Side-chain changes in a minibinder against an HTH crp-type domain-containing protein

The target is an HTH crp-type domain-containing protein from an unclassified Phenylobacterium.

Target sequence (possibly one domain of the protein): MNDPTHLRIISRASMDYVVSMYSAILRASRHDPVDTLLLSTVAVANVAHLNTDKAQSLAYAGLDTPEPMDIKRPISRNAVALSLGLSYETTRRRIQKLLDEGSLIEVEGGLVGANEQVSPEVVRAMAEQNAILLRRLIRLLREQGVEV

Starting binder: DETLEDFSKEELKELNEAQFKIFSKLFKYYKELVEKGKPKLLSPSERFFGKFAAAAAAVSAFNLKILYSS

Backbone model:
């Protein structure tokens, strides 16, 4: 259990980071906020195993080697709905629209994000924004006495 | 103003590790609140934070791909 004082500090700073980063994503997105969150949820789920599997994370850590499609793990429609906290019907309708336009791909086992929907320039801009916001977040927490 | 070239590979690695630690701490805390039967009085906050936590997790995975693809 974390120190209650630190949790309030961490939560406040983290919400500032989350809102700022999501706002940057929305400005670059061609979709409404809910579909943007849905696509983000799928993208995260597709590679979540890399965040908890250090061997796989390092195996696909090559700076000049894109991650292949076969490393992505699909996510089911039901799992997307549960993650978003939306009704299955609303989620199904939005997923079908995104499938029809090519923003999502359905494979055996569920959904994966389409690789080619985001330009390399947008990808780089998001990485830059995230690095800037993370540096700010860490600095803010350290100034408040939180170990990071 | 700032670009990825203004960050060393070591700093980018440290930023990703810190992001993982911070959000793992928050996810664990919110999971414990739910398991302790903190009721739907926290529902609006948990639902709001849960949606943004999903976005933050997406950004974390996306950043990992960029750091190791560039």
């Amino acid at each position: 259990m974390n120190d209650p004082t630190h949790l309030r500090i961490i939560s406040r700073a983290s919400m500032d980071y989350v809102v700022s980063m999501y706002s940057a994503i929305l400005r670059a997105s061609r979709h409404d906020p809910v579909d943007t969150l849905l696509l983000s949820t799928v993208a995260v789920a597709n590679v979540a195993h890399l965040n908890t599997d250090k061997a796989q994370s390092l195996a696909y850590a090559g700076l000049d080697t894109p991650e292949p499609m076969d490393i992505k793990r699909p996510i089911s429609r039901n799992a997307v709905a549960l993650s978003l906290g939306l009704s299955y019907e609303t989620t199904r309708r939005r997923i079908q629209k995104l499938l029809d336009e090519g923003s999502l791909i359905e494979v055996e086992g569920g959904l994966v994000g389409a690789n080619e929907q985001v330009s390399p320039e947008v990808v780089r801009a998001m990485a830059e924004q995230n690095a800037i916001l993370l540096r700010r977040l860490i600095r803010l927490l350290r100034e408040q006495g939180v170990e990071v | 103003d700032e670009t990825l070239e203004d960050f060393s590979k070591e700093e980018l690695k440290e930023l990703n590790e810190a992001q993982f630690k911070i959000f793992s701490k928050l996810f664990k805390y919110y999971k414990e609140l739910v398991e302790k039967g903190k009721p739907k009085l926290l529902s609006p906050s948990e639902r709001f934070f849960g949606k943004f936590a999903a976005a933050a997790a997406a950004v974390s995975a996306f950043n990992l791909k960029i750091l190791y693809s560039s």

Nothing here is measured experimentally; all structures and binding effects are computational predictions.

Round 1 tries D6L+K9R, which ranks worse than the starting template. Binder Asp6, in the N-terminal loop, only grazes target Arg135, and binder Lys9, in helix 1, grazes target Leu63. The variant cannot be placed reliably on the target. Losing a negative charge near an arginine could matter, but the two changes cannot be separated.

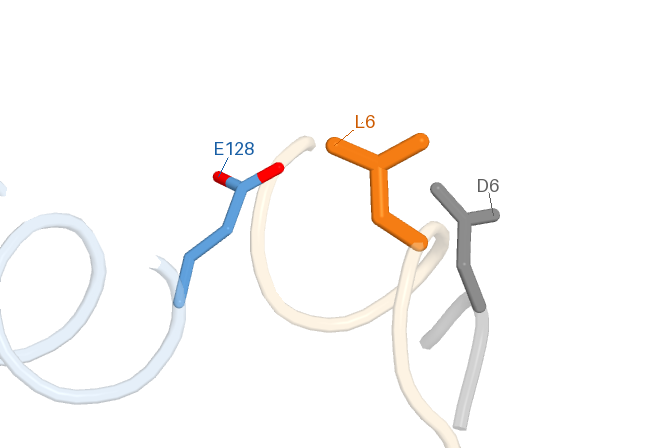
D6L near target Glu128, with the old side chain in gray, the new one in orange and the target in blue. Dashes in these pictures mark polar contacts in a single prediction; the text follows the consensus of the predictions, so the two can differ.

In round 2, K9Q leaves the ranking about the same, so the template stays. The glutamine finds no lasting partner, the pose shifts, and binder Asn63 loses its hydrogen bond to target Asn130. The lysine itself seems dispensable.

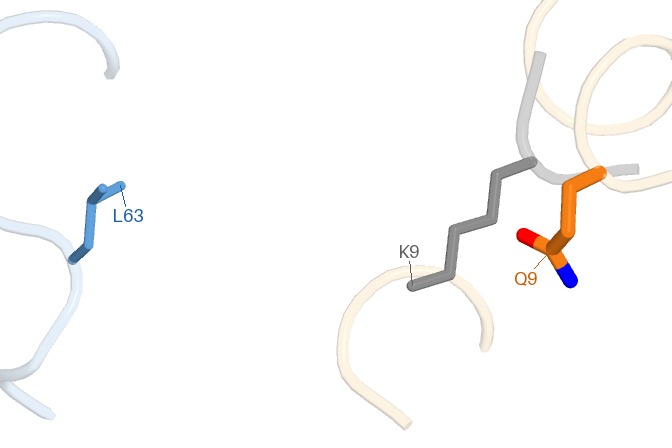
K9Q beside target Leu63.

Round 3 brings K36D+K51N, and the predicted effect is negative. Binder Lys36 in helix 1 has no stable target contact, while Lys51 in helix 2 just brushes target Leu84. No dependable pose emerges, and such sparse contacts do not explain the loss.

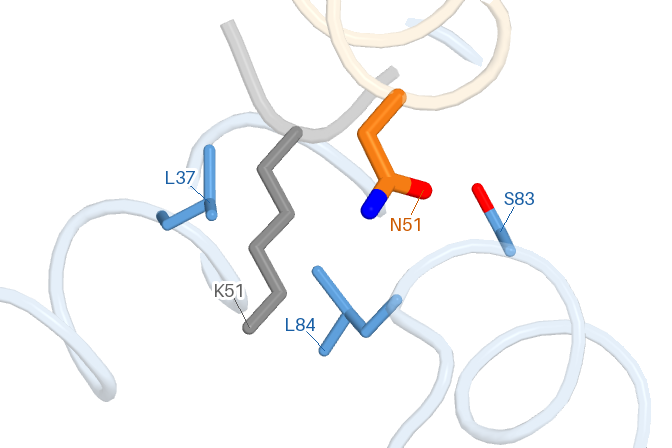
K51N with target Leu37, Ser83 and Leu84.

V59F, in round 4, is predicted to boost binding. The valine on binder helix 2 only just reaches target Tyr17, Met21, Val44 and Asn130, whereas phenylalanine sits firmly against Val44. Binder Ser69 also picks up target Leu63. The larger ring probably fills hydrophobic space that valine leaves open. This variant becomes the template.

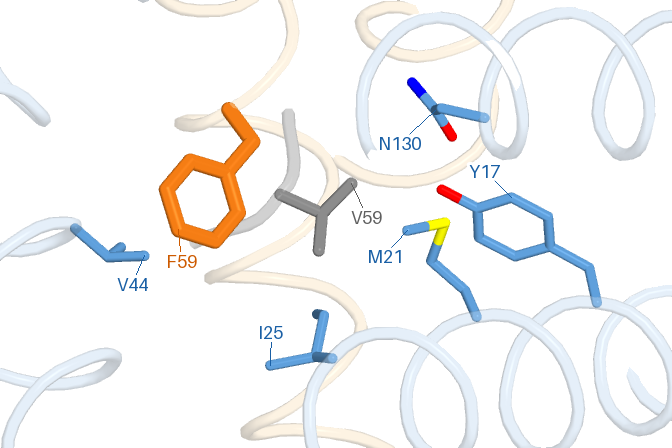
V59F among target Tyr17, Met21, Ile25, Val44 and Asn130.

Round 5 tests F23L, which ranks far worse. Binder Phe23, in helix 1, lies against target Ser14, Tyr17 and Leu137; with leucine, there is no trustworthy model of the complex. Leucine is still hydrophobic, so the site appears to need the size or flat shape of the ring.

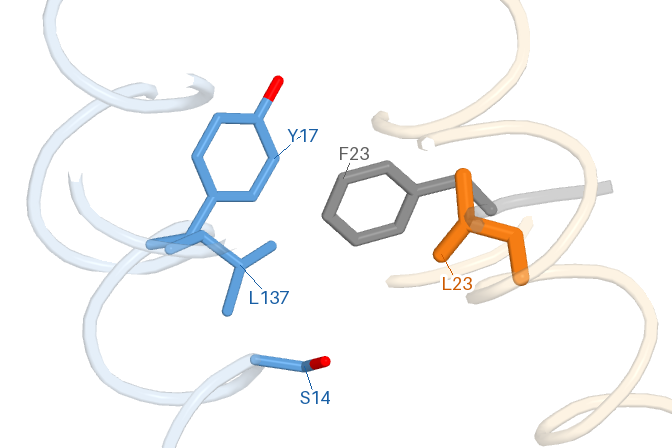
F23L with target Ser14, Tyr17 and Leu137.

Round 6 combines A56I+I66K+L67A and ranks better. All three lie in binder helix 2. Where Ala56 merely brushes target Tyr17, isoleucine nestles among target Val18, Met21, Tyr22 and Leu37, a natural setting for a branched hydrocarbon. Binder position 66 trades nonpolar contact with target Val123 and Ala127 for a salt bridge to target Glu67 and hydrogen bonds to the backbone of Tyr60, Gly62 and Thr65. Binder Leu67 has no steady partner, and alanine there lightly touches target Leu63 and Ala127. The pose also shifts, and this round alone cannot apportion the credit. All three changes enter the template.

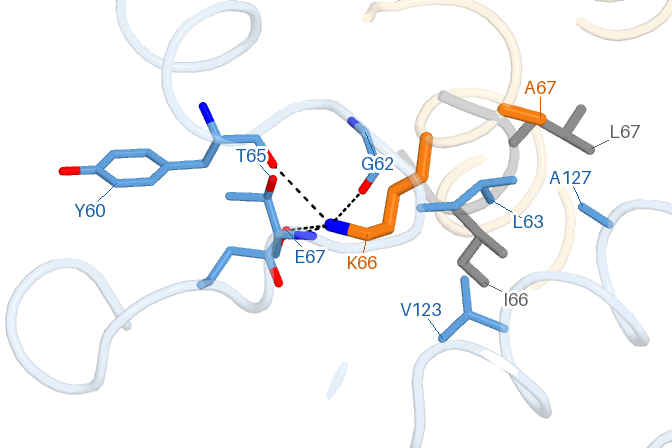
I66K and L67A near target Tyr60, Gly62, Leu63, Thr65, Glu67, Val123 and Ala127, with the old binder overlaid on the new pose.

With L41Q in round 7, the predicted effect is negative. Leu41, in the loop between the binder's helices, skims target Arg8, and glutamine holds no target contact. New contacts appear elsewhere, including a hydrogen bond from binder Lys25 to the backbone of target Met1, so the contacts offer no clear reason for the drop.

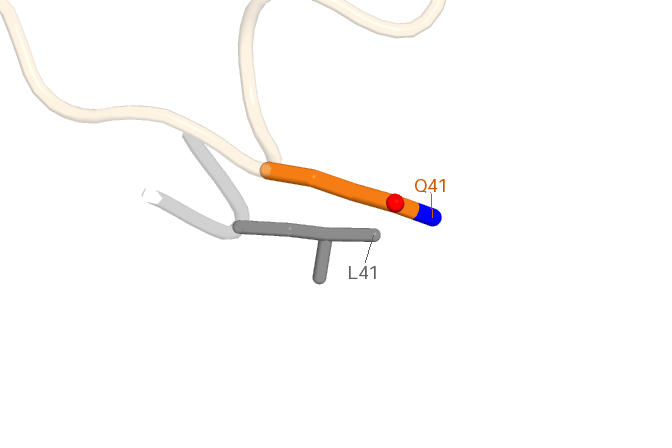
L41Q, with the old binder overlaid on the new pose and no target residue near enough to draw.

Round 8 pairs F7Q+L26S and is predicted to diminish binding sharply. Binder Phe7, in the N-terminal loop, rests on target Ala131, Ile132 and Arg135, and Leu26 of binder helix 1 meets target Ser11. The variant has no reliable pose. Both changes replace nonpolar surface with smaller polar groups, and either could be responsible.

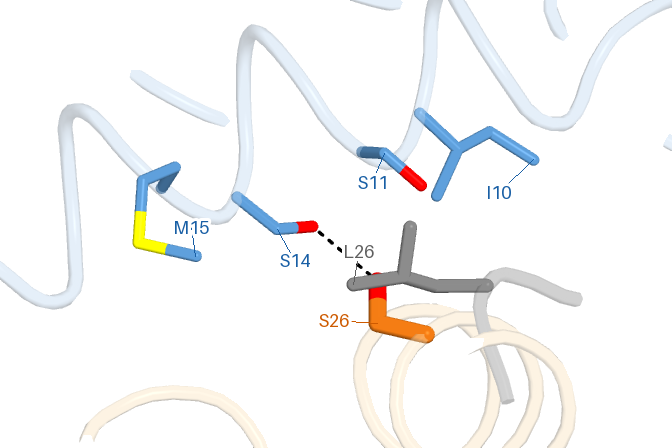
L26S near target Ile10, Ser11, Ser14 and Met15.

In round 9, S60A ranks better. Ser60 of binder helix 2 hydrogen-bonds to target Tyr17 and Asn130. Alanine gives up those side-chain bonds, keeps the backbone bond to Asn130, and fits against target Met21 and Asn130. Binder Leu64 and Ala67 also settle onto target Ala127 and Leu63, respectively. A helix-favoring methyl group may suit this partly nonpolar spot better than a hydroxyl, which must shed water to bond. The template takes on S60A.

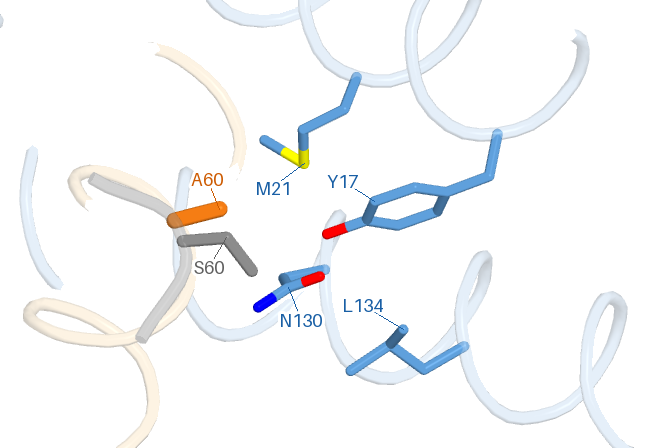
S60A among target Tyr17, Met21, Asn130 and Leu134.

Round 10 makes the single change F7L, with a strongly negative predicted effect. Without the binder's ring against target Ala131, Ile132 and Arg135, the complex again cannot be modelled with confidence. Even a hydrophobic substitute falls short, which suggests that the broad aromatic face matters and that its loss could be enough to explain round 8.

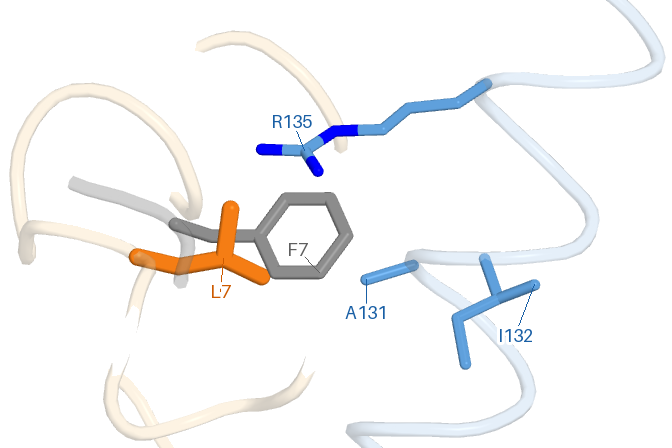
F7L against target Ala131, Ile132 and Arg135.

E5N+F49V+S70Y, in round 11, ranks worse. In the binder's N-terminal loop, Glu5 forms a salt bridge with target Arg124, which asparagine reduces to a hydrogen bond while removing a like-charge pairing with target Glu128. On binder helix 2, Val49 engages target Met15 and Val18, where phenylalanine only grazes Met15. The binder's terminal Tyr70 loses serine's faint contact with target Ala61 and Gly62. The lost salt bridge is a plausible cost, but binder Phe59 also leaves target Met126, and no change is isolated.

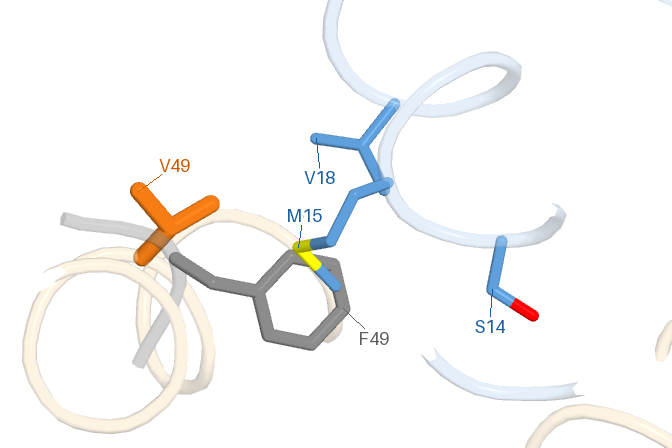
F49V near target Ser14, Met15 and Val18.

Round 12 introduces A58D+F62M, which is predicted to boost binding. Both sit on binder helix 2. Asp58 leans on target Val44 just as alanine does. Phe62 contacts target Val47 and Glu67, whereas methionine lies across target Ala43, Val44 and Val47. Binder Glu46 also gains contact with target Met15. Flexible methionine may follow its nonpolar patch better than a rigid ring, though the gain belongs to the pair. Both are carried forward.

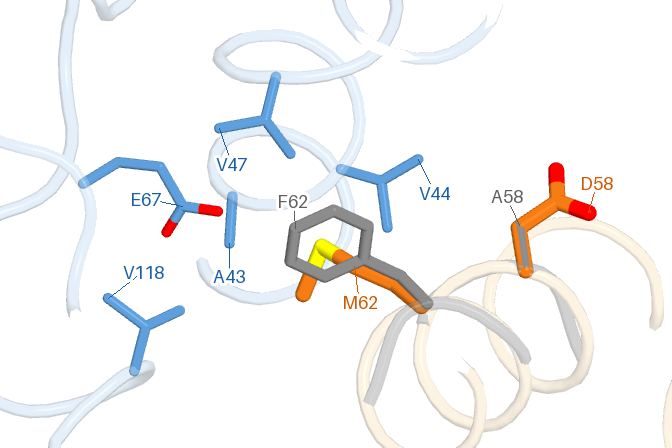
F62M and A58D with target Ala43, Val44, Val47, Glu67 and Val118.

Round 13 applies K66I, restoring the starting residue, and ranks worse. Binder Lys66 bonds to the backbone of target Tyr60, Gly62 and Thr65 and pairs with target Glu67; isoleucine retains only the contact with target Val123. This isolates one change from round 6 and supports a contribution from the lysine in the current template, probably because its amine suits backbone carbonyls beside an acidic side chain.

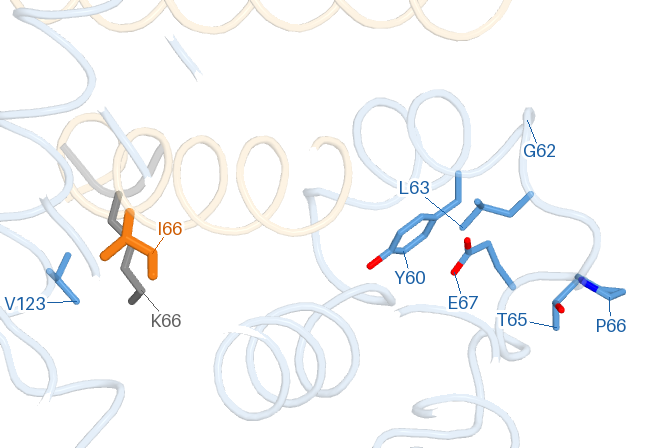
K66I beside target Tyr60, Gly62, Leu63, Thr65, Pro66, Glu67 and Val123.

For L4F+L42G+N63L in round 14, the predicted effect is strongly negative. In the binder's N-terminal loop, Phe4 keeps leucine's contacts with target Arg124, Ala127 and Glu128 and adds Ala131, but loses the backbone hydrogen bond to Glu128. Nearby, binder Glu2 leaves target Ile132, and binder Glu5 loses its salt bridge to Arg124. Gly42, in the binder's connecting loop, drops a light touch on target Arg8. On binder helix 2, Leu63 keeps target Met126 but not Val123. The bulkier ring may displace the N-terminal loop, although the other changes could also contribute.

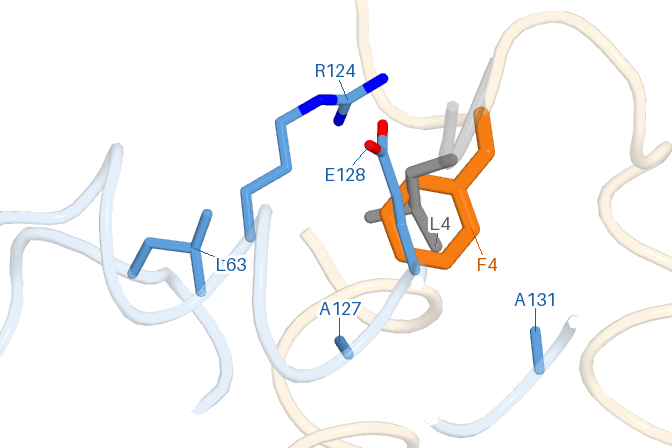
L4F with target Leu63, Arg124, Ala127, Glu128 and Ala131.

Round 15 tries L4Y+I22F+S70V, which ranks far worse. Besides replacing binder Leu4, it alters Ile22 of helix 1, which fits against target Leu141 and Val148, and the binder's terminal Ser70, which hardly reaches target Ala61. No credible pose results. Crowding by either new ring is possible but unproven.

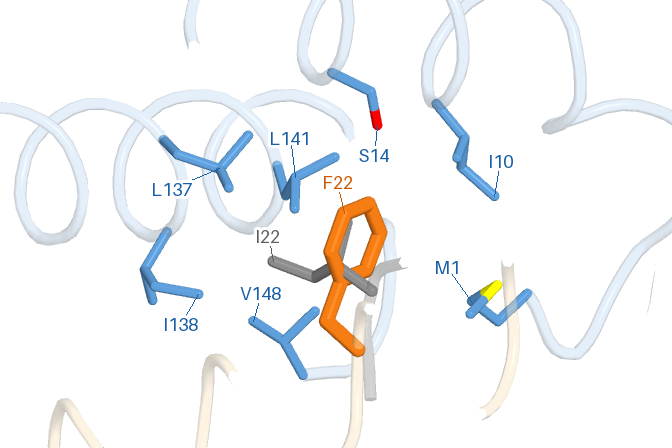
I22F among target Met1, Ile10, Ser14, Leu137, Ile138, Leu141 and Val148.

In round 16, A18I+Y29L+S69F is predicted to diminish binding greatly. On binder helix 1, positions 18 and 29 keep their respective target partners, Ile138 and Leu7. In the binder's tail, Phe69 lies against target Leu58 and Ala61, where serine only skims Ala61. However, binder Leu15 loses target Arg135, and binder Ala67 loses target Leu63. Added bulk may disturb neighboring packing, but the contacts do not account well for so large a drop.

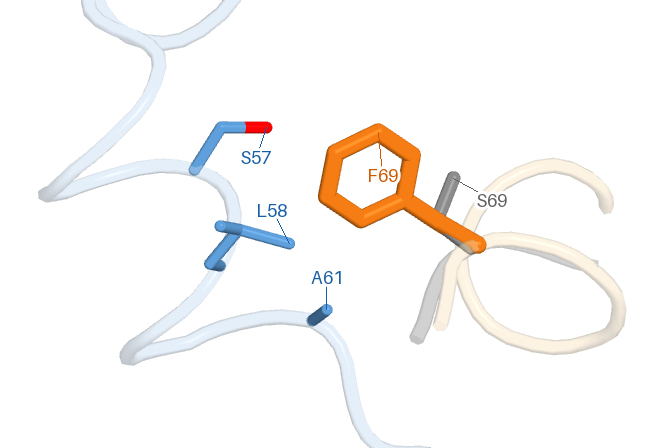
S69F near target Ser57, Leu58 and Ala61.

The best design is the template from round 12, carrying A56I+A58D+V59F+S60A+F62M+I66K+L67A. It ranks far better than the start, and its interface is predicted with confidence.

Final binder: DETLEDFSKEELKELNEAQFKIFSKLFKYYKELVEKGKPKLLSPSERFFGKFAAAIADFAAMNLKKAYSS

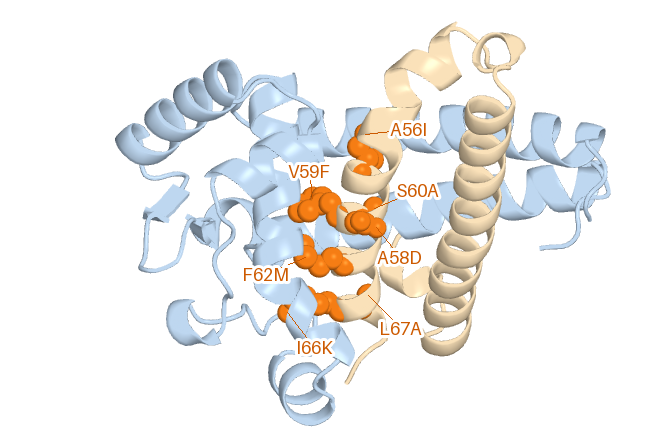
The whole final complex, with the target in pale blue, the binder in pale orange and side chains that differ from the start as orange spheres.

Against this target, the predictions favor a well-fitted nonpolar face on binder helix 2, where all the retained changes lie. Single changes support a large aromatic at position 59, facing target Ile25, Val44 and Met126, a small alanine at 60 against target Met21 and Asn130, and a lysine at 66 reaching the target backbone near Glu67. Binder Ile56 and Met62 cover further hydrophobic surface, though they, like Asp58 and Ala67, are supported only in combination.

Elsewhere on the binder, the predictions favor keeping the rings of Phe7 and Phe23, since leucine replaces neither. With less certainty, they favor aliphatic residues at 4 and 22 and acidic residues at 2, 5 and 11, opposite target Arg124 and Arg135. The changes to avoid are shrinking those two rings, swapping Lys66 for isoleucine and putting glutamine at 41. Extra bulk at binder positions 4, 18, 22, 69 and 70 also deserves caution, as it appears only in combinations that rank worse.